Target, ribosome recycling factor from Buchnera aphidicola (possibly one domain of it): MIKDILKKYKHKMKYCVNLFLKSILKIRTGRISPNILNEIYIDYYGVKTLISKISNILVKDSNTLKINAFDNSLNKLIEKSIIKSNLGLNPIIVNNSIIVPIPSLTQERRQELLKLTKQESEKYKILIRNLRRDVNNLIKKKLKNKIISENEEKLFQKKNQNFTDFYIDEINNNFLKKEKEIMSL

Starting design, a 63-residue minibinder: SKKEEEIEELREEQSEIINEFLEIPKELRGDDDGDEDDYDEAFDDFVAKMEAVDAKIEEVEAQ

This is the structural model for those sequences.
Amino acid sequence: MIKDILKKYKHKMKYCVNLFLKSILKIRTGRISPNILNEIYIDYYGVKTLISKISNILVKDSNTLKINAFDNSLNKLIEKSIIKSNLGLNPIIVNNSIIVPIPSLTQERRQELLKLTKQESEKYKILIRNLRRDVNNLIKKKLKNKIISENEEKLFQKKNQNFTDFYIDEINNNFLKKEKEIMSL
Amino acid sequence: SKKEEEIEELREEQSEIINEFLEIPKELRGDDDGDEDDYDEAFDDFVAKMEAVDAKIEEVEAQ
Repeated sequence: MIKDILKKYKHKMKYCVNLFLKSILKIRTGRISPNILNEIYIDYYGVKTLISKISNILVKDSNTLKINAFDNSLNKLIEKSIIKSNLGLNPIIVNNSIIVPIPSLTQERRQELLKLTKQESEKYKILIRNLRRDVNNLIKKKLKNKIISENEEKLFQKKNQNFTDFYIDEINNNFLKKEKEIMSL
Repeated sequence: SKKEEEIEELREEQSEIINEFLEIPKELRGDDDGDEDDYDEAFDDFVAKMEAVDAKIEEVEAQ
């Protein structure tokens, strides 16, 4: 009975850690993606055509996209369309490919992401501590109703604290991993 | 972008759901007289709300 409560709340705490992990994944790190260029069209023989449909857009490195047009004669047209899009991009044609440098993350933006990540980690730690409190209240109630002994109360409270510490540590460790990711940008 | 703004609004909604769960009064969460079912019901409602918003975010990201 009390062991079932502890197992159930371990699962609730794990769910909260998973919510935290999802929330920090949604915090953008500035990783570039071909999707930046998804809304750019060229005028291909009178037909508006997406550049993604006539080229292969690759991530060359952390700050650079590479566009390989299926038809090299389209390279100038693609280049002009990117410039005309007003995304602040300066494509360069090199060896029949188009190289698109992407501006890097500012220090101000990096500090914003660090602050947001820290705020998320603290919020989810509060959730886990709240669940610990609920379990401790249930354990105290079992003692009052003489379902468990005082020694059993102490044992179960210790197990509950160990679960709590484990999941708090999981949040802290994943916060540190995300922090390192943000700092390397 | 319009997608980024929509996702940010949904993330704000999730933050509000978390805050509401944390502010549930002790008597509803089974203070000295509450029971396990009251705690479970509050948590299950919280999970349902969070998962509903997650589904909306995934729809926006897929567009």

The site lay along the target's helices, where Tyr15, Leu19, Leu127, Leu131 and Leu138 sat among many lysines and the polar Asn130 and Asp134. The binder faced it with two helices joined by a loop. Every structure and binding outcome here came from prediction, and none was measured.

The first candidate, p.Phe46Met, was predicted to render the binder less potent than the starting design. In the binder's second helix, Phe46 had rested against target Leu19 and Leu127. Methionine kept no stable contact, the pose shifted, and binder Glu36 lost its salt bridge to target Lys8. A flat, rigid ring probably filled the space between the leucines better than a flexible chain. The start remained the incumbent.

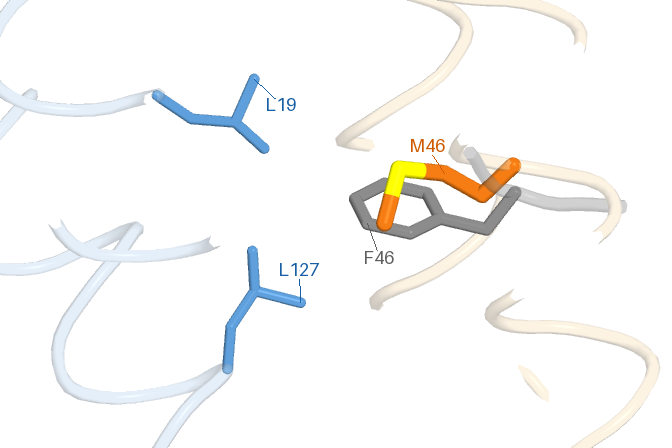
p.Phe46Met beside target Leu19 and Leu127, with the old side chain gray, the new one orange and target residues blue. The close-ups each come from a single predicted structure, whose polar contacts are dashed; only those that persist from model to model count as bonds in the text.

In the model, p.Phe21Tyr + p.Tyr39Phe rendered the binder more potent, and this candidate became the incumbent. Each ring kept its partners: target Leu127 for position 21 in the first helix, and target Asp134 and Leu138 for position 39 in the second. Binder Arg29 also reached target Asn137. The contacts did not reveal which hydroxyl change mattered.

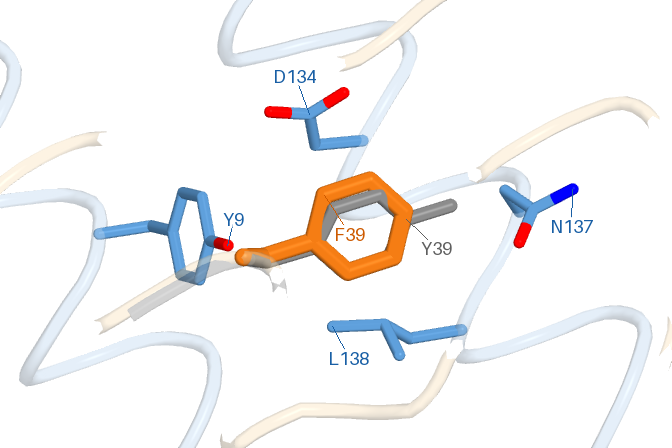
p.Tyr39Phe with target Tyr9, Asp134, Asn137 and Leu138.

By prediction, p.Tyr21Phe + p.Phe39Tyr + p.Ala55Glu probably left the binder holding the target far less tightly. Binder Phe21 still touched target Leu127, while binder Tyr39 exchanged target Leu138 for Tyr9 and hydrogen-bonded to Asp134. Position 55 had no lasting contact either way, and the binder's loop lost its backbone hydrogen bond to target Lys141. Undoing the previous gain may have contributed, but the added glutamate's share was unknown. The incumbent stayed.

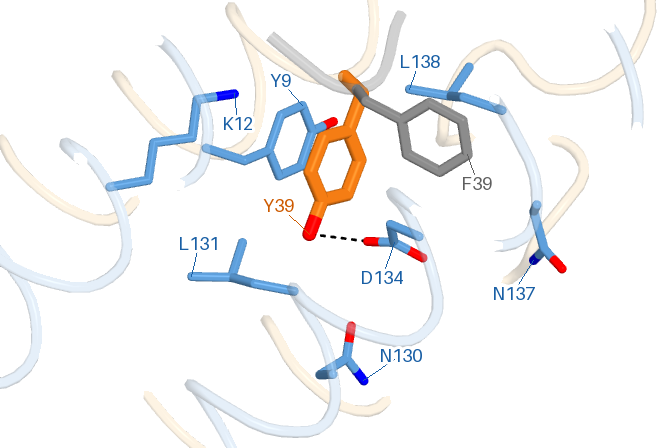
p.Phe39Tyr amid target Tyr9, Asp134, Asn137 and Leu138.

With p.Asp35Ile + p.Glu51Lys, modelled binding dropped sharply, and both were discarded. Binder Asp35 in the loop had only grazed target Leu138 and Lys141, and binder Glu51 had hydrogen-bonded to target Tyr15. The mutant could not be placed reliably. Both mutations removed negative charge facing a lysine-rich surface, a plausible cause, though neither was tested alone.

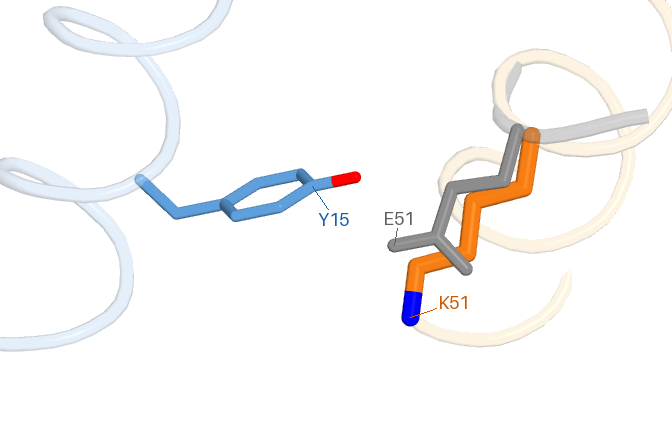
p.Glu51Lys next to target Tyr15.

Carrying p.Gly34Ala, the binder was expected to attach more firmly, making it the new incumbent. This loop position hydrogen-bonded to target Lys141 through its backbone both before and after, so new contacts did not explain the gain. Alanine allows fewer backbone conformations than glycine and may have steadied the loop while adding little bulk.

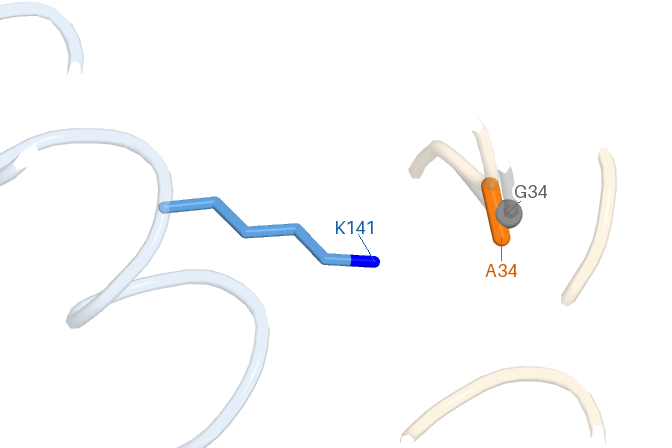
p.Gly34Ala near target Lys141.

The computation suggested that p.Asn19Ala might leave the binder about as potent as the incumbent, and it was not kept. Neither side chain at this first-helix position made lasting contact with the target, which fitted the unchanged result.

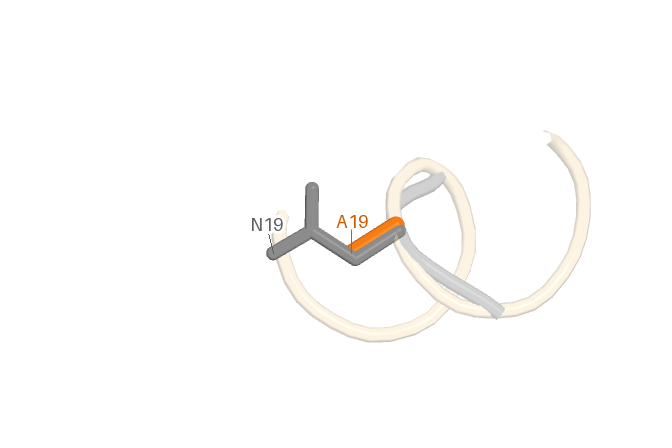
p.Asn19Ala, with no target residue near enough to draw.

The pair p.Tyr21Lys + p.Glu36Asn rendered the binder far less potent in the prediction and was dropped. Binder Lys21 still reached target Leu127, but without a ring to cover it. At the start of the binder's second helix, Asn36 stayed against target Ile5 and Leu138 yet lost the salt bridge to Lys8. Binder Ile18 also left target Leu127. Poorer hydrophobic cover or a less negative binder could each have been responsible.

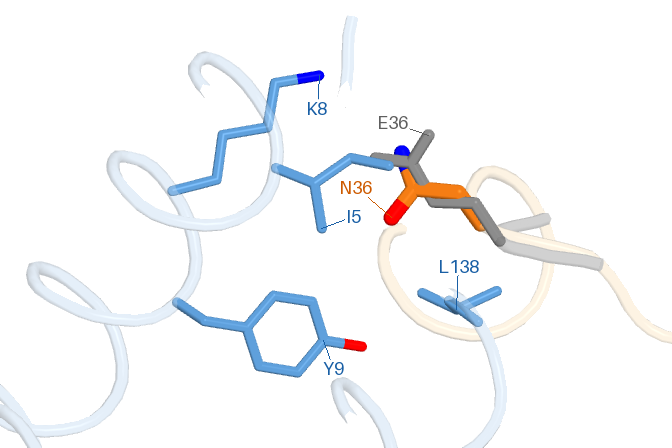
p.Glu36Asn with target Ile5, Lys8, Tyr9 and Leu138.

Judging by the model, p.Pro25Asn + p.Phe43Asp probably left binding much looser, and neither was retained. Binder Pro25 had only brushed target Asp134, whereas binder Phe43 had nestled among target Lys12, Tyr15 and Leu131. No dependable complex emerged. Burying a carboxylate in that largely nonpolar pocket was the likelier problem, although this candidate could not separate the mutations.

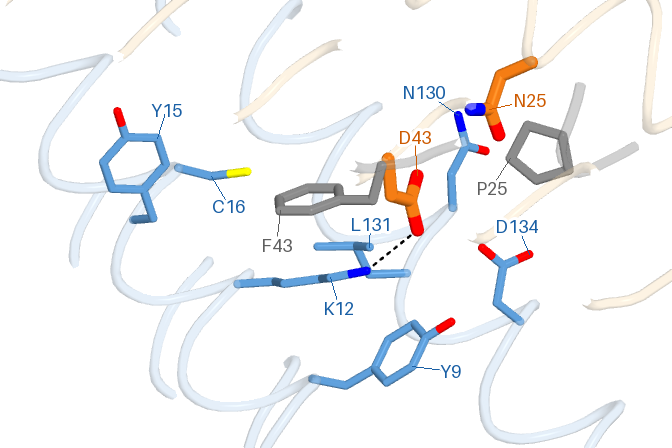
p.Phe43Asp and p.Pro25Asn with target Lys12, Tyr15, Leu131, Asn130 and Asp134.

With p.Ile57Met, binding held steady, per model, and the incumbent stood. Both side chains, late in the binder's second helix, lay against target Lys26. Binder Arg11 moved from that lysine to target Ser23 and Glu120 with no net benefit. Either nonpolar residue seemed able to cover the lysine's aliphatic stem.

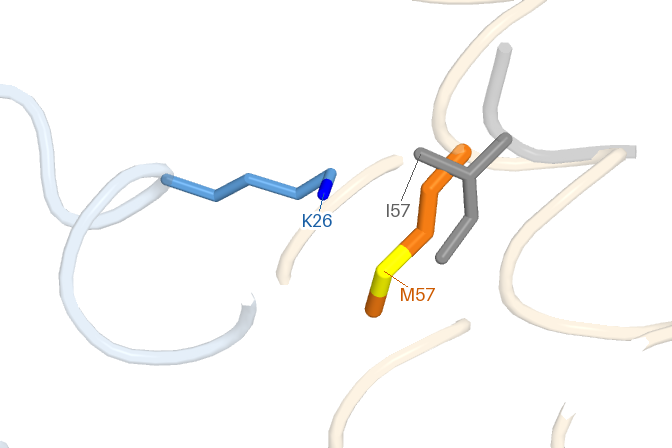
p.Ile57Met against target Lys26.

Carrying p.Phe43Trp, the binder was predicted to attach with about equal firmness, so phenylalanine stayed. The indole kept target Lys12, Tyr15 and Leu131 and extended to Cys16. The pocket apparently had room for a larger aromatic but offered no reward for it.

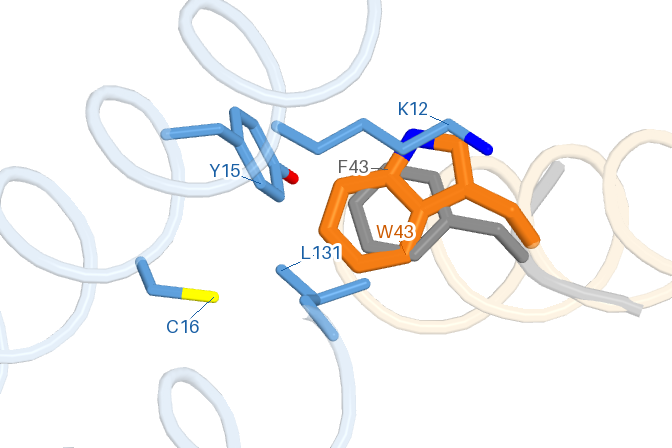
p.Phe43Trp among target Lys12, Tyr15, Cys16 and Leu131.

Prediction indicated that p.Phe43Gln might render the binder far less potent than the incumbent, and it was set aside. With the ring gone from target Lys12, Tyr15 and Leu131, the model found no trustworthy placement. Glutamine is uncharged, so this single mutation suggested that the pocket needed a large hydrophobic face, which aspartate had also lacked.

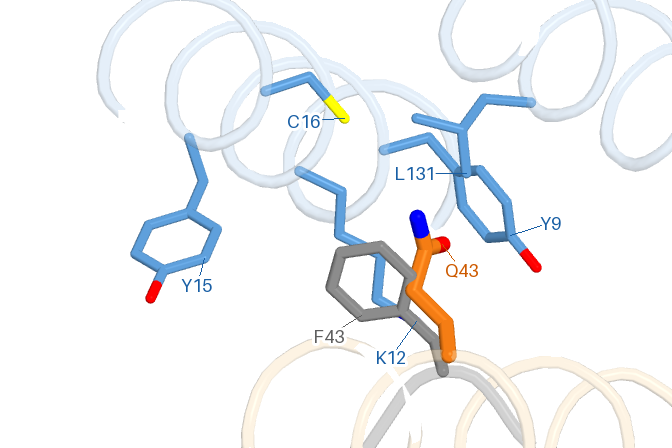
p.Phe43Gln with target Tyr9, Lys12, Tyr15, Cys16 and Leu131.

The mutation p.Ala34Arg rendered the binder much less potent, as computed, and alanine stayed. The backbone bond to target Lys141 survived, but binder Arg29 lost its salt bridge to target Asp134 and its hold on Asn137. A long, positive side chain near a target lysine may have disturbed the loop where a methyl group had fitted.

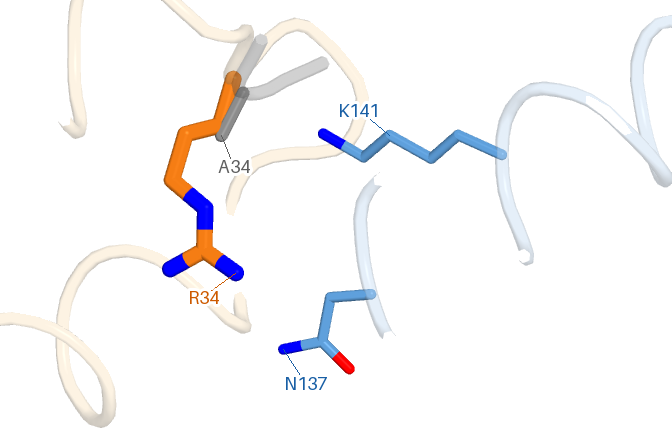
p.Ala34Arg near target Asn137 and Lys141.

Probably, p.Ile18Leu + p.Pro25Glu left the binder far less tightly bound, going by the prediction, and the pair was discarded. In the binder's first helix, Leu18 kept target Lys123 and Tyr124 but missed Leu127. Binder Glu25 hydrogen-bonded to target Asn130 while bringing its negative charge close to Asp134, whose salt bridge with binder Arg29 disappeared. Lost packing and charge repulsion were both credible causes.

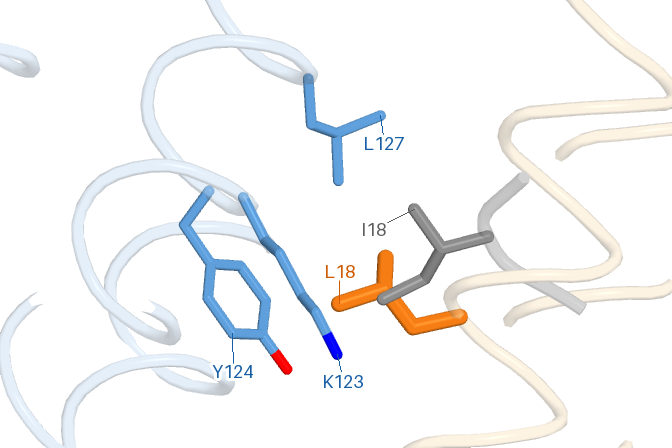
p.Ile18Leu with target Lys123, Tyr124 and Leu127.

With p.Ala34Gly + p.Asp54Asn, modelled binding dropped, and the incumbent stood. Binder Gly34 retained the backbone bond to target Lys141. In the second helix, binder Asn54 gave up aspartate's salt bridges to target Lys22 and Lys26 and only skimmed Leu19 and Lys22. Since alanine alone had outdone glycine, the loop reversal might have been enough to explain the decline.

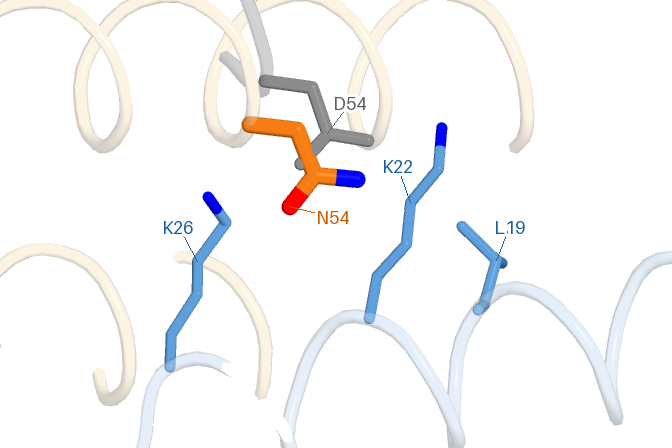
p.Asp54Asn with target Leu19, Lys22 and Lys26.

Carrying p.Phe39Tyr + p.Asp54Asn, the binder was expected to attach about as firmly as the incumbent, which remained. Binder Tyr39 kept target Asp134 and Leu138 and added a hydrogen bond to Asn137, while binder Asn54 again lacked the salt bridges. Either the effects offset each other or both were small, so neither Phe39 nor Asp54 looked indispensable.

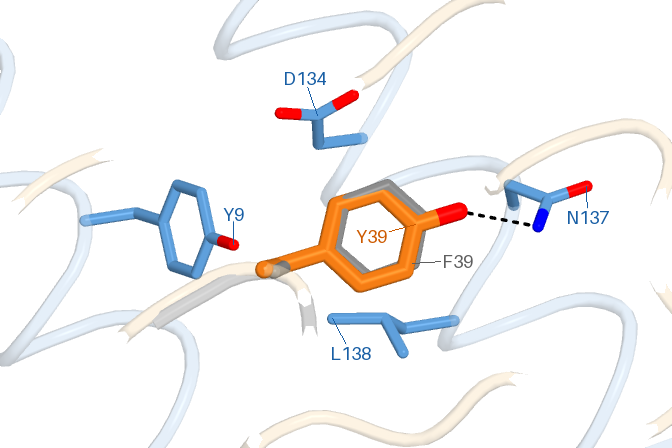
p.Phe39Tyr beside target Tyr9, Asp134, Asn137 and Leu138.

The model indicated that p.Gln14Lys + p.Pro25Ser + p.Val47Ala might render the binder more potent, and this candidate became the incumbent. Binder Ser25 hydrogen-bonded to target Asn130 and Asp134, where proline had made only glancing contact. Binder Lys14 brushed target Ser23 and Tyr124, which glutamine had not, and binder Ala47 kept valine's contact with target Tyr15. Target Lys26 switched its salt bridge from binder Asp54 to Glu61. A small, neutral hydrogen-bond donor plausibly suited the spot beside target Asp134, but no variant isolated its contribution.

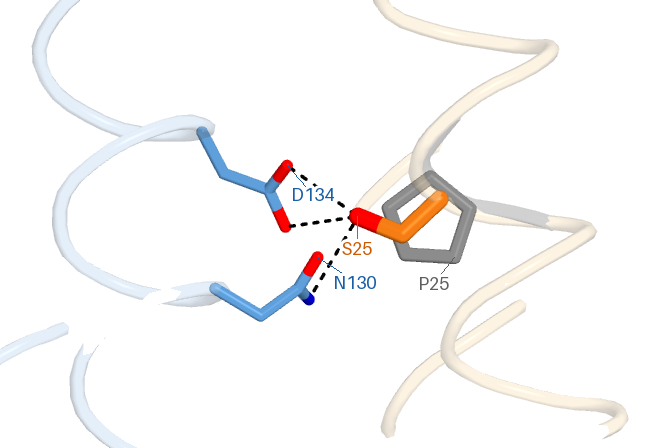
p.Pro25Ser with target Asn130 and Asp134.

In the prediction, p.Glu58Trp rendered the binder neither more nor less potent, and it was not adopted. Near the end of the binder's second helix, Glu58 had formed a salt bridge to target Lys22, while tryptophan found no stable partner. An exposed ion pair at the edge of the site probably contributed little.

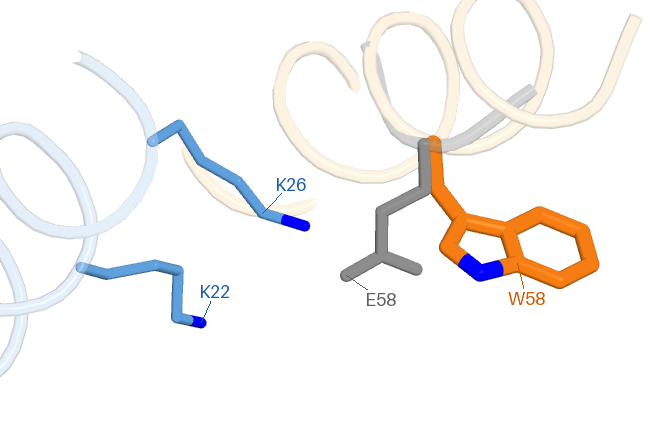
p.Glu58Trp near target Lys22 and Lys26.

As modelled, p.Ser15Asn + p.Phe43Trp probably left the binder holding just as tightly, and the incumbent stayed. In the first helix, binder Asn15 hydrogen-bonded to target Lys123, which serine had simply touched. Binder Trp43 again added target Cys16 to the pocket contacts. Additional contacts once more brought no predicted gain.

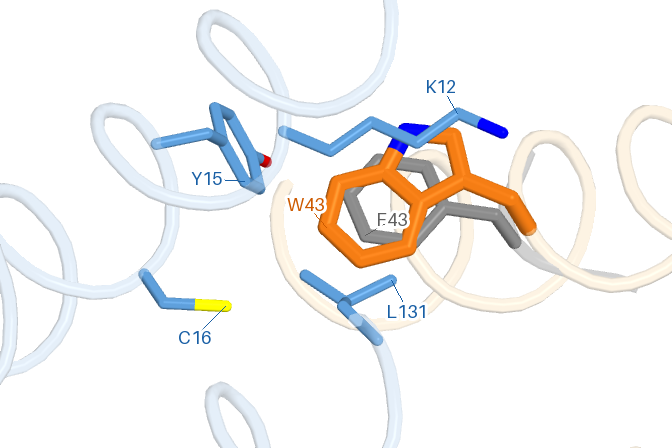
p.Phe43Trp with target Lys12, Tyr15, Cys16 and Leu131.

The best design overall carried p.Gln14Lys + p.Phe21Tyr + p.Pro25Ser + p.Gly34Ala + p.Tyr39Phe + p.Val47Ala. It was predicted to bind far better than the start, through a confidently modelled interface.

Final sequence: SKKEEEIEELREEKSEIINEYLEISKELRGDDDADEDDFDEAFDDFAAKMEAVDAKIEEVEAQ

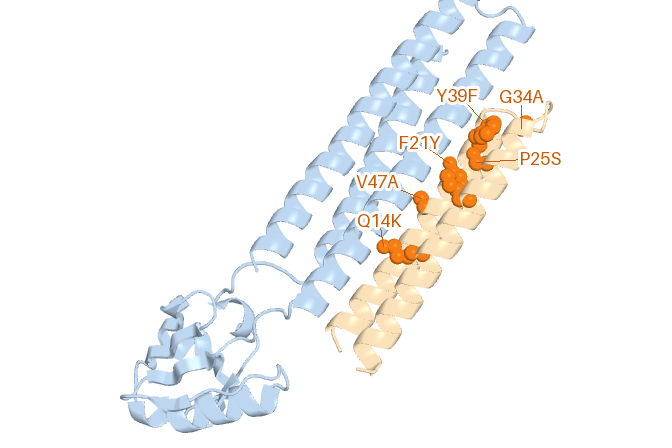
The final complex, with the target pale blue, the binder pale orange and side chains that differ from the start as orange spheres.

The predictions favored a binder with an aromatic core: phenylalanine or tryptophan at 43 against target Lys12, Tyr15 and Leu131, and phenylalanine at 46 across target Leu19 and Leu127. Binder Ile18, Tyr21 and Leu22 completed the cover of target Leu127, and a ring at binder position 39 lay over target Leu138. Around that core, the best design used binder Ser25 and Arg29 to engage target Asn130 and Asp134, a small alanine at 34 for the loop beside target Lys141, and binder Glu36 and Asp40 to meet target Lys8 and Lys12. The binder's outlying positions 19, 57 and 58 tolerated the substitutions tried.

The predictions disfavored a polar residue at binder position 43, methionine at 46 and arginine at 34. Less certainly, because these came in combinations, they argued against an acid beside target Asp134, leucine at binder position 18, and adding lysines while removing acids on the binder's contact face.